# Redesigning a minibinder for a nuclear transport factor 2 family protein

The target is a nuclear transport factor 2 family protein from Pseudomonadota.

Target sequence: PVFLATAVVIAGDGSVITGRDAILAAFASQFADPGFGGYVRTPERIEVDAAGDRAAEQGRGTAGWKDAPSEWGPYLAVWRRVTGQWMIESETFVTLS

Starting binder: MSKEEKAKKVLELLKKFLENTGIEILKSKVRINDDGNPVIELHFKDKDKAIEEVLKANLKENKIELKIIYEQ

Modelled complex:
């Protein structure tokens, strides 16, 4: 996905990553870990506002690790449509029960 | 960790998530209802059906009830 310059990602441990560059660096660092197998998002509900320029999303993601079972986690995201492109404005990986 | 403690942690994540979206949360709290289930209460300035729907769906996965109150 593409992130807004002002985007925020809240990781499941509560840590906050602010800004596109920091978010991309954090993802690059995680993908450089030889044990990491990737992350797949499965949207379950998407609600677009009446103006058609903001979307709220609820879904579940799966993180893969070579030497461990896949992890499931619900997530929330808000997207903005900027110059015809949808970009993430805010995303959080909410605590599992 | 108790159900109430887990719900408080979820509330803190939600507040951080929502703050960057321009949504103003006027008040928030966690309570336990008469059935012993955690409830997150959020007081919003303006009605936002899209946000309400995705928050409700997400919290259902965590067995947390959502109560949204619009302050007008």
């Amino acid at each position: 996905p593409v992130f807004l310059a002002t985007a925020v990602v809240i990781a499941g441990d509560g840590s906050v990553i602010t800004g596109r560059d920091a978010i991309l660096a954090a993802f690059a660092s995680q993908f450089a870990d030889p044990g990491f197998g990737g992350y797949v998002r499965t949207p379950e509900r998407i609600e677009v506002d009446a103006a058609g320029d903001r979307a709220a999303e609820q879904g579940r993601g799966t993180a893969g690790w070579k030497d461990a079972p896949s992890e499931w986690g619900p997530y929330l995201a808000v997207w903005r449509r900027v110059t015809g492109q949808w970009m993430i404005e805010s995303e959080t990986f909410v605590t599992l029960s | 960790m108790s159900k109430e403690e887990k719900a408080k942690k979820v509330l803190e994540l939600l507040k951080k998530f929502l703050e960057n979206t321009g949504i103003e949360i006027l008040k928030s709290k966690v309570r336990i209802n008469d059935d012993g289930n955690p409830v997150i209460e959020l007081h919003f300035k303006d009605k936002d059906k899209a946000i309400e729907e995705v928050l409700k769906a997400n919290l259902k996965e965590n067995k947390i009830e959502l109560k949204i109150i619009y302050e007008q």

Every structure and every verdict on binding here comes from prediction, with nothing measured.

## Trial 1: D48K and E61S

The binder's loop residue Asp48 formed a salt bridge with the target's Arg54, while Glu61, on its second helix, sat near the target's like-charged Glu44. Replacing both was expected to hurt badly, and the starting design stayed. The variant could not be placed with confidence. Lysine facing Arg54 may have turned attraction into repulsion.

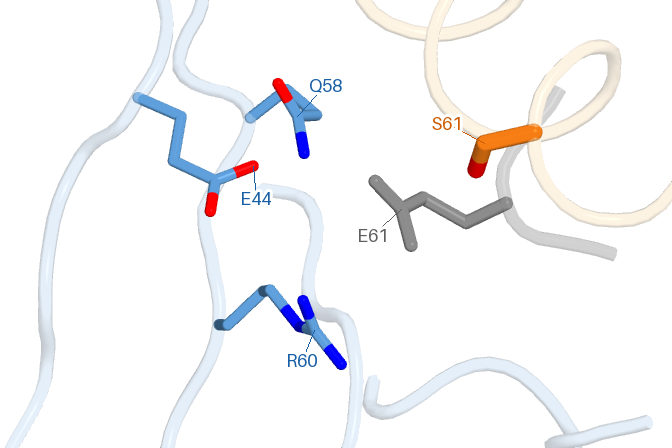
E61S overlaid on the earlier pose near Glu44, Gln58 and Arg60, with the old side chain gray, the new one orange and target residues blue. These views use one predicted model apiece and draw its polar contacts as dashes; only those that persist from model to model count as bonds in the text.

## Trial 2: L13I, D48P and E53K

Leu13, on the binder's first helix, touched the target's Val94, while Asp48 and Glu53 paired with target Arg54 and Arg45. The variant was expected to be a much weaker binder and was dropped. Ile13 found the target's Ile10 and Thr92, but both salt bridges disappeared, probably the greater cost.

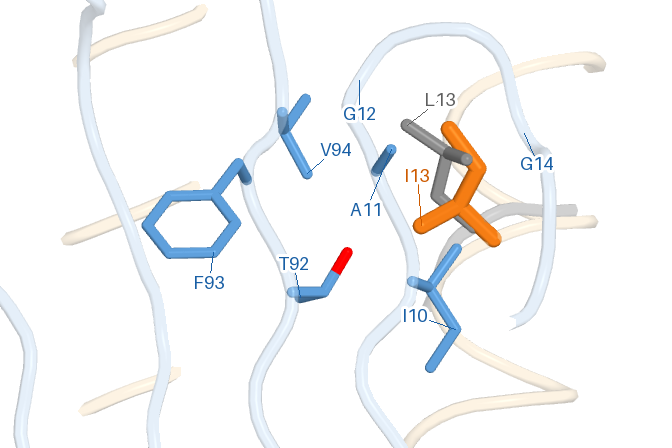
L13I with target Ile10, Thr92 and Val94.

## Trial 3: N20F and A50G

Binder Asn20 hydrogen-bonded to the target's backbone at Thr6 and Glu89 and touched Val8; Ala50 rested on target Glu47. These replacements were expected to hurt severely and were discarded. The binder shifted, Phe20 landed on the target's Ala56, and Gly50 made no lasting contact. The ring may have been too bulky for asparagine's site, and glycine tends to loosen helices.

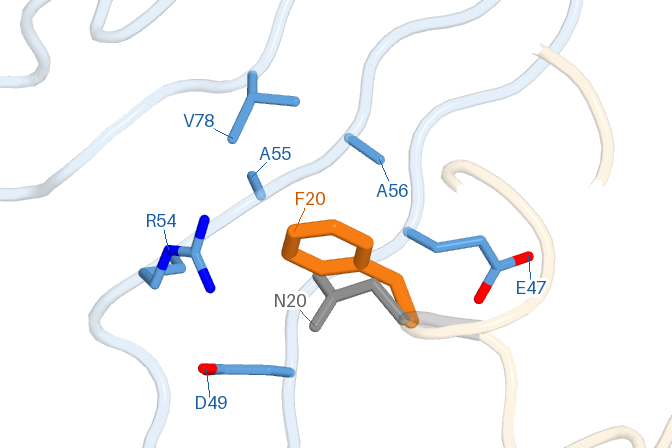
N20F near target Arg54, Ala56 and Val78, with the old binder overlaid on the new pose.

## Trial 4: F17L and N20Y

The binder's Phe17 lay across two target strands, covering Leu76 to Val78 and Ser90 to Thr92, one helical turn from the hydrogen-bonding Asn20. A weaker binder was expected from this pair, so the start stood. Leu17 no longer reached the target's Ala77 or Val78, and Tyr20 touched Val8 and Val16 without asparagine's hydrogen bonds. Either loss could be responsible.

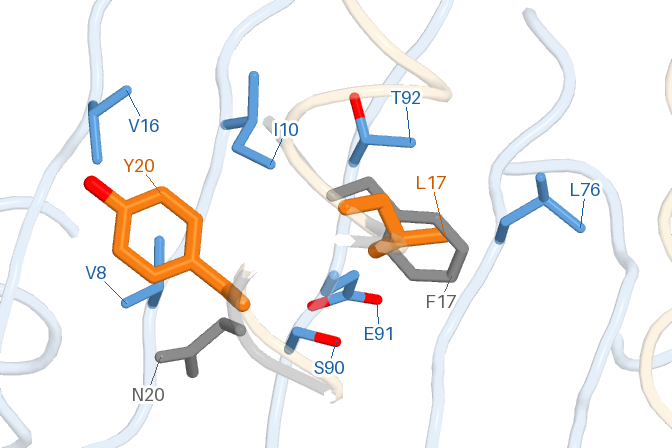
F17L and N20Y with target Val8, Val16, Leu76 and Thr92.

## Trial 5: F17L and E61T

Here the binder's strand-spanning Phe17 was replaced along with Glu61, neighbor of the target's Glu44. The combination was expected to hurt greatly and was set aside. No reliable pose emerged, leaving no contacts to explain why, though leucine offers less surface than a flat ring.

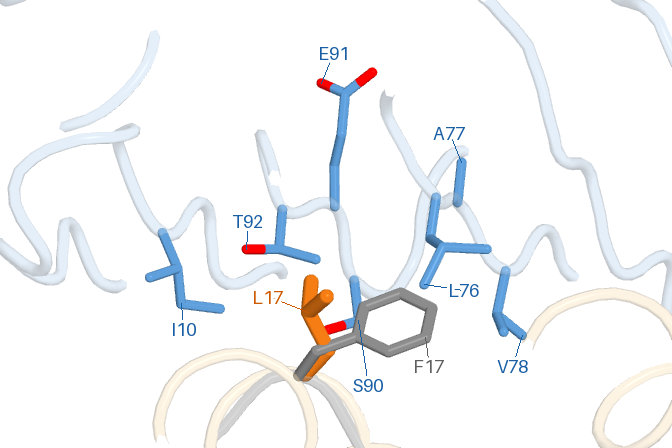
F17L overlaid on the earlier pose near target Leu76, Val78 and Thr92.

## Trial 6: T21G, A50S and N62D

Binder Thr21 touched the target's Val78, and its backbone hydrogen-bonded to Arg80. Ala50 met target Glu47, while Asn62 only grazed Pro74 and Val94 to Leu96. The variant was expected to bind far more weakly and was not kept. Its position on the target was uncertain. Plausibly, glycine gave up packing while aspartate brought charge to a largely nonpolar patch.

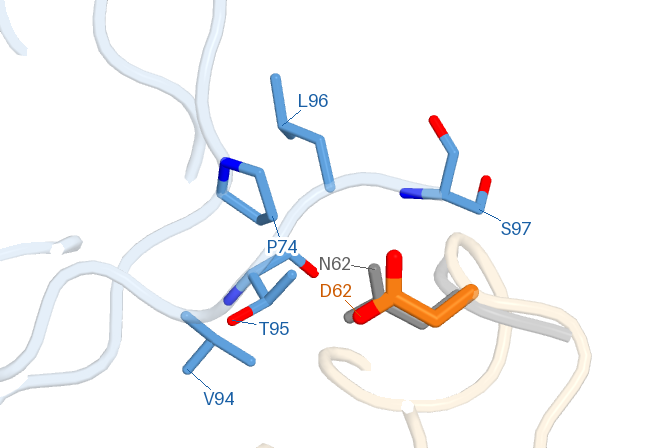
N62D overlaid on the earlier pose near target Pro74, Val94 and Leu96.

## Trial 7: I51Y and N62V

On the binder's second helix, Ile51 brushed the target's Arg54, Ala56 and Val78, and Asn62 lay loosely by Pro74 and Leu96. The replacements were expected to do considerable harm, leaving the start in place. Tyr51 did pack against target Ala56, and Val62 against Pro74 and Leu96. However, binder Lys16, Asn20 and Thr21 lost hydrogen bonds, suggesting that the new packing unsettled the first helix.

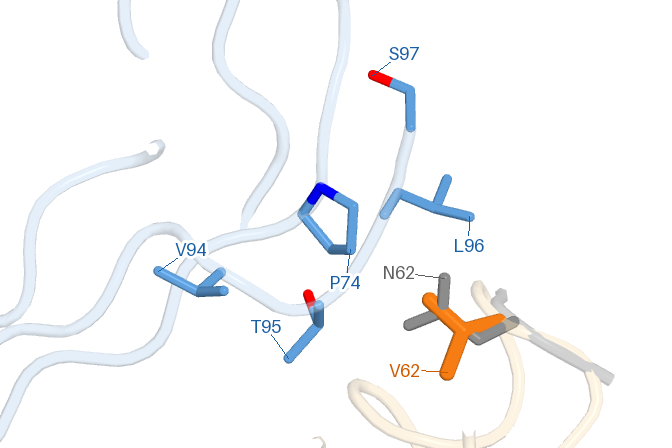
N62V with target Pro74, Val94 and Leu96.

## Trial 8: K16R, A50V and L55V

Binder Lys16 touched the target's Ile10 and Val16 and hydrogen-bonded to the backbone of Gly14. Ala50 sat on target Glu47, and Leu55 scarcely reached Leu76. Together the replacements were expected to help, making this the best design so far.

Arg16 kept the Gly14 bond, Val55 had no stable contact, and Val50 spread over the target's Glu47, Asp49 and Ala56. The binder's Met1 and Lys6 also reached target Leu96. Fuller packing at position 50 is a plausible contributor, though it was not isolated.

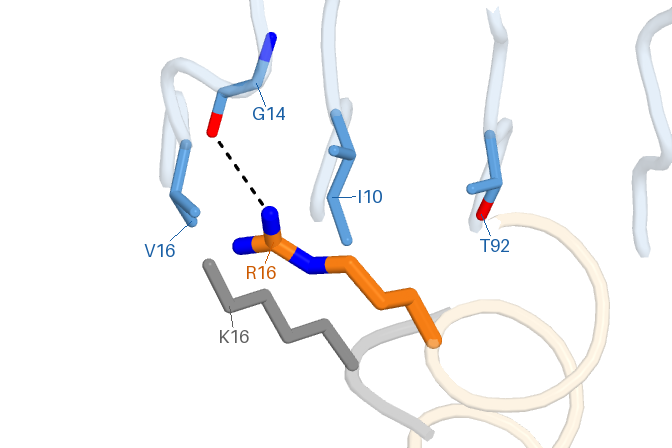
K16R with target Ile10, Gly14 and Val16.

## Trial 9: L13H, N20S and V50P

In the updated binder, Leu13 contacted the target's Pro74, Leu76 and Thr92 to Val94. Asn20 touched target Val8 and Ser90, and Val50 covered Glu47, Asp49 and Ala56. This variant was expected to be a stronger binder and became the best design so far.

His13 packed against the target's Ile10, Gly12 and Val94 while hydrogen-bonding to Thr92 and the backbone of Phe93. Ser20 bonded to target Ser90, and Pro50 retained Glu47 and Asp49. Binder Lys9 gained a bond to the target's Thr95 backbone. The gain may reflect these polar partners for exposed strand residues.

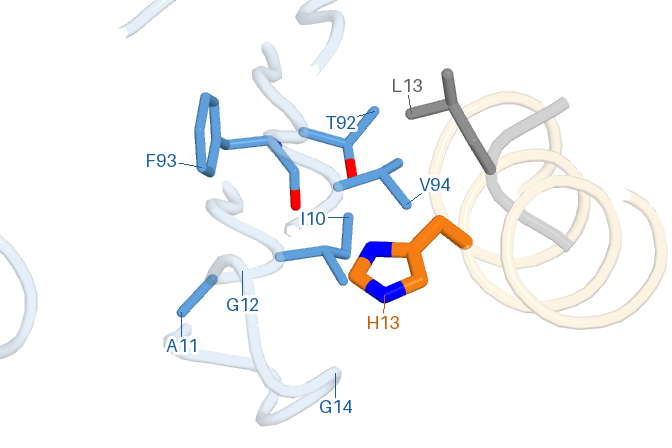
L13H with target Ile10, Gly12, Thr92, Phe93 and Val94.

## Trial 10: L14F, R16E and E61D

The binder's Leu14 made only glancing contact with target Leu76, Arg16 lay against Ile10 and Val16, and Glu61 remained near Glu44. Changing all three was expected to hurt heavily, so the trial 9 design stayed. Without a dependable pose the cause is unclear, though a ring at position 14 could crowd the binder's own core.

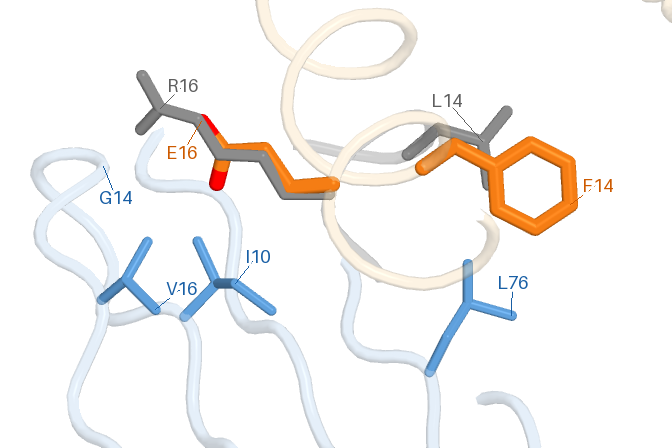
L14F and R16E overlaid on the earlier pose near target Ile10, Val16 and Leu76.

## Trial 11: T21V and N58M

Binder Thr21 rested on the target's Val78. Asn58 touched target Leu76 and hydrogen-bonded to Gln58 and the backbone of Gly59 and Tyr75. The pair was expected to help, and took over as the best design so far.

Val21 contacted the target's Val78 and Glu89, Met58 settled on Pro74 and Leu76, and binder Glu61 gained a salt bridge with target Arg60. Nonpolar packing and the new charge pair apparently outweighed asparagine's hydrogen bonds, which must compete with water.

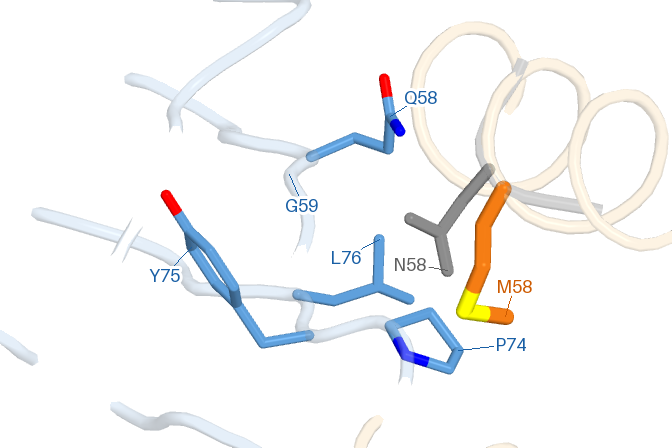
N58M with target Gln58, Pro74 and Leu76.

## Trial 12: R16K, S20E and E61L

Binder Arg16 bonded to the target's Gly14 backbone, Ser20 to Ser90, and Glu61 paired with Arg60. A far weaker binder was expected, and the replacements were rejected. All three found different target partners: Lys16 paired with Glu89, Glu20 with Arg54, and Leu61 touched Val94 and Thr95. The binder seems to have slid, with the new salt bridges failing to compensate.

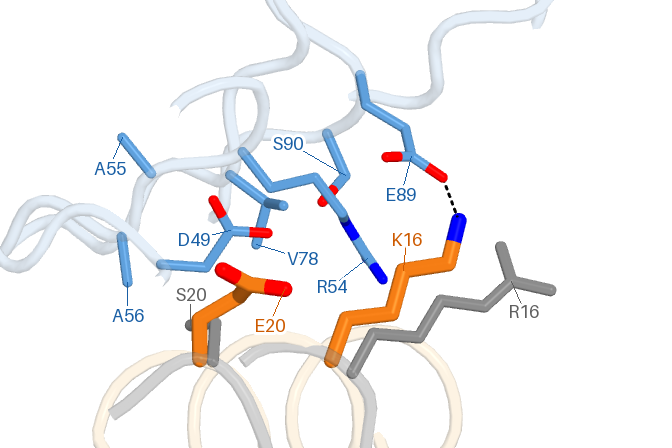
S20E and R16K near target Arg54, Ala56 and Glu89, with the old binder overlaid on the new pose.

## Trial 13: R16K, V21N and P50M

The binder's Arg16 contacted target Ile10 and Gly14, Val21 touched Val78 and Glu89, and Pro50 lay on Glu47 and Asp49. These replacements were expected to make little difference, so the trial 11 design remained. Lys16 preserved the Gly14 bond, Asn21 bonded to target Ser90, and Met50 extended to Arg54, Ala55 and Ala56. Binder Ser20 lost its hydrogen bond and Glu61 its salt bridge, perhaps cancelling those gains.

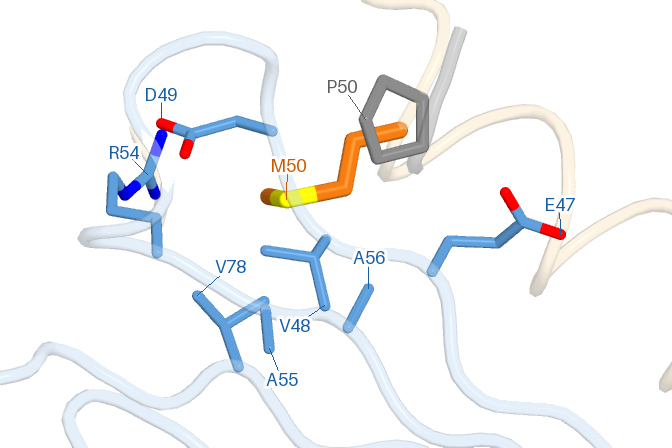
P50M with target Glu47, Asp49, Arg54 and Ala56.

## Trial 14: K9R, F17Y and D48E

Binder Lys9 engaged the target's Val94 and Thr95, Phe17 spanned the Leu76 and Thr92 strands, and Asp48 paired with Arg54. The set was expected to hurt and was not carried forward. Arg9 and Tyr17 kept the old contacts, with tyrosine adding a bond to the target's Ala77 backbone. Glu48 lost the salt bridge, suggesting that length matters there as well as charge.

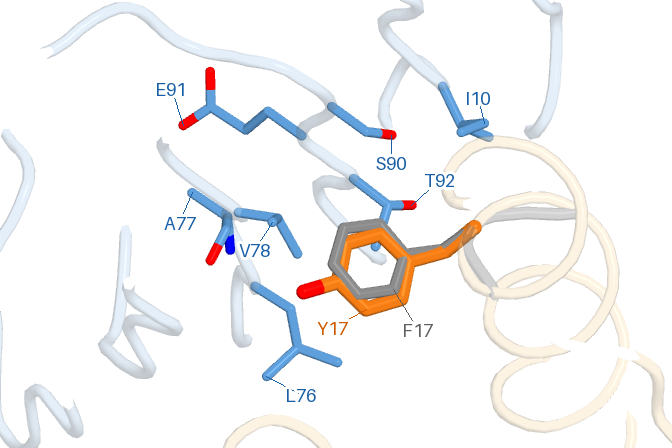
F17Y with target Leu76, Ala77, Val78 and Thr92.

## Trial 15: A57R, M58K and N62Y

Along the binder's second helix, Ala57 touched target Gln58, Met58 covered Pro74 and Leu76, and Asn62 met Pro74 and Leu96. The variant was expected to be a much weaker binder and was abandoned. Tyr62 kept the same partners, but Arg57 approached the target's positive Arg45, and Lys58 left Leu76 while pairing with Glu44. Repulsion and lost nonpolar packing probably dominated.

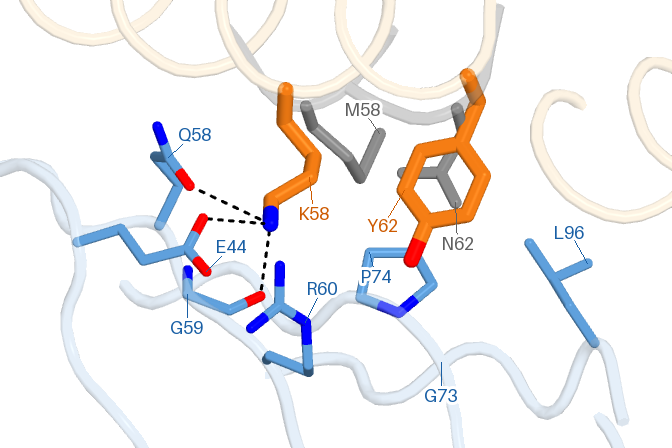
M58K and N62Y with target Glu44, Gln58, Pro74 and Leu96.

## Trial 16: I51Y, V55L and E61Y

Binder Ile51 sat loosely by the target's Ala56, Val55 skimmed Leu76, and Glu61 paired with Arg60. These replacements were expected to weaken binding and were not adopted. Tyr51 packed on target Glu47 and Ala56, while Leu55 remained peripheral. Tyr61 touched Arg60 without a salt bridge, and binder Asp48 and Pro50 lost their contacts, possibly displaced by the ring at position 51.

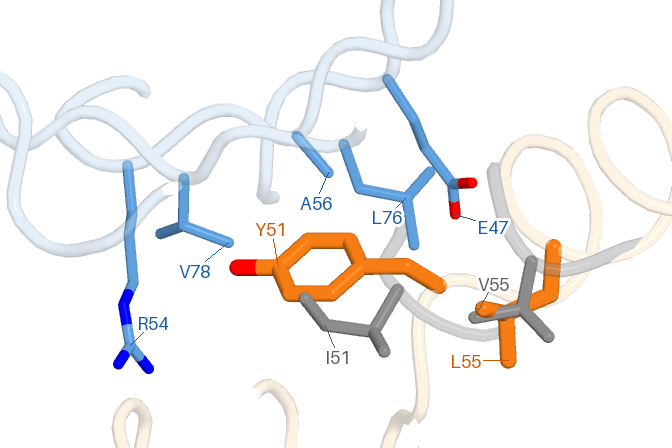
I51Y and V55L with target Glu47, Ala56 and Leu76.

## The final design

The best design overall came from trial 11, carrying L13H, K16R, N20S, T21V, A50P, L55V and N58M relative to the start. It was expected to be a far stronger binder, and its interface was predicted with confidence.

Final sequence: MSKEEKAKKVLEHLKRFLESVGIEILKSKVRINDDGNPVIELHFKDKDKPIEEVVKAMLKENKIELKIIYEQ

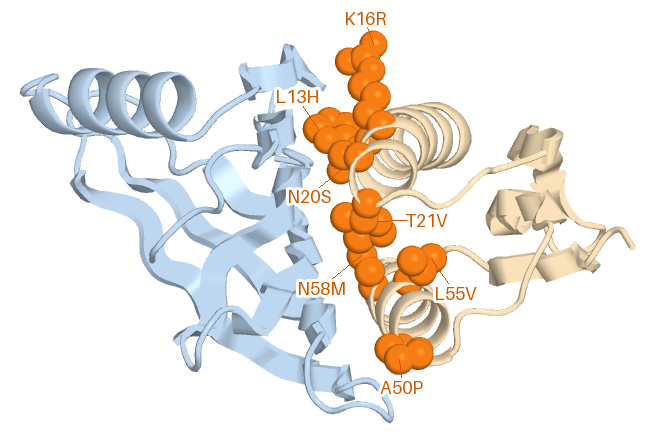
The final complex, with the target pale blue, the binder pale orange and side chains that differ from the start as orange spheres.

## What this target wants

The predictions favor two helices lying across the target's strands, with a nonpolar center and polar edges. Replacements always came in groups, so individual preferences remain inferences.

On the binder's first helix, they favor phenylalanine at 17 over the target's Leu76 to Val78 and Ser90 to Thr92. Around it fit histidine at 13 for packing and hydrogen bonding, arginine or lysine at 16 to reach target Gly14, a small polar serine at 20, and valine at 21.

On the second helix, binder Val54 and Met58 cover the target's Leu76, and position 50 suits proline, valine or methionine. Acidic binder residues Asp48, Glu53 and Glu61 meet the target's Arg54, Arg45 and Arg60; every variant replacing one was expected to bind more weakly.

Beyond losing those acids, the predictions argue against rings at binder positions 20 and 51, glutamate at 16 or 20, glycine or serine at 50, and positive charge at 57 and 58.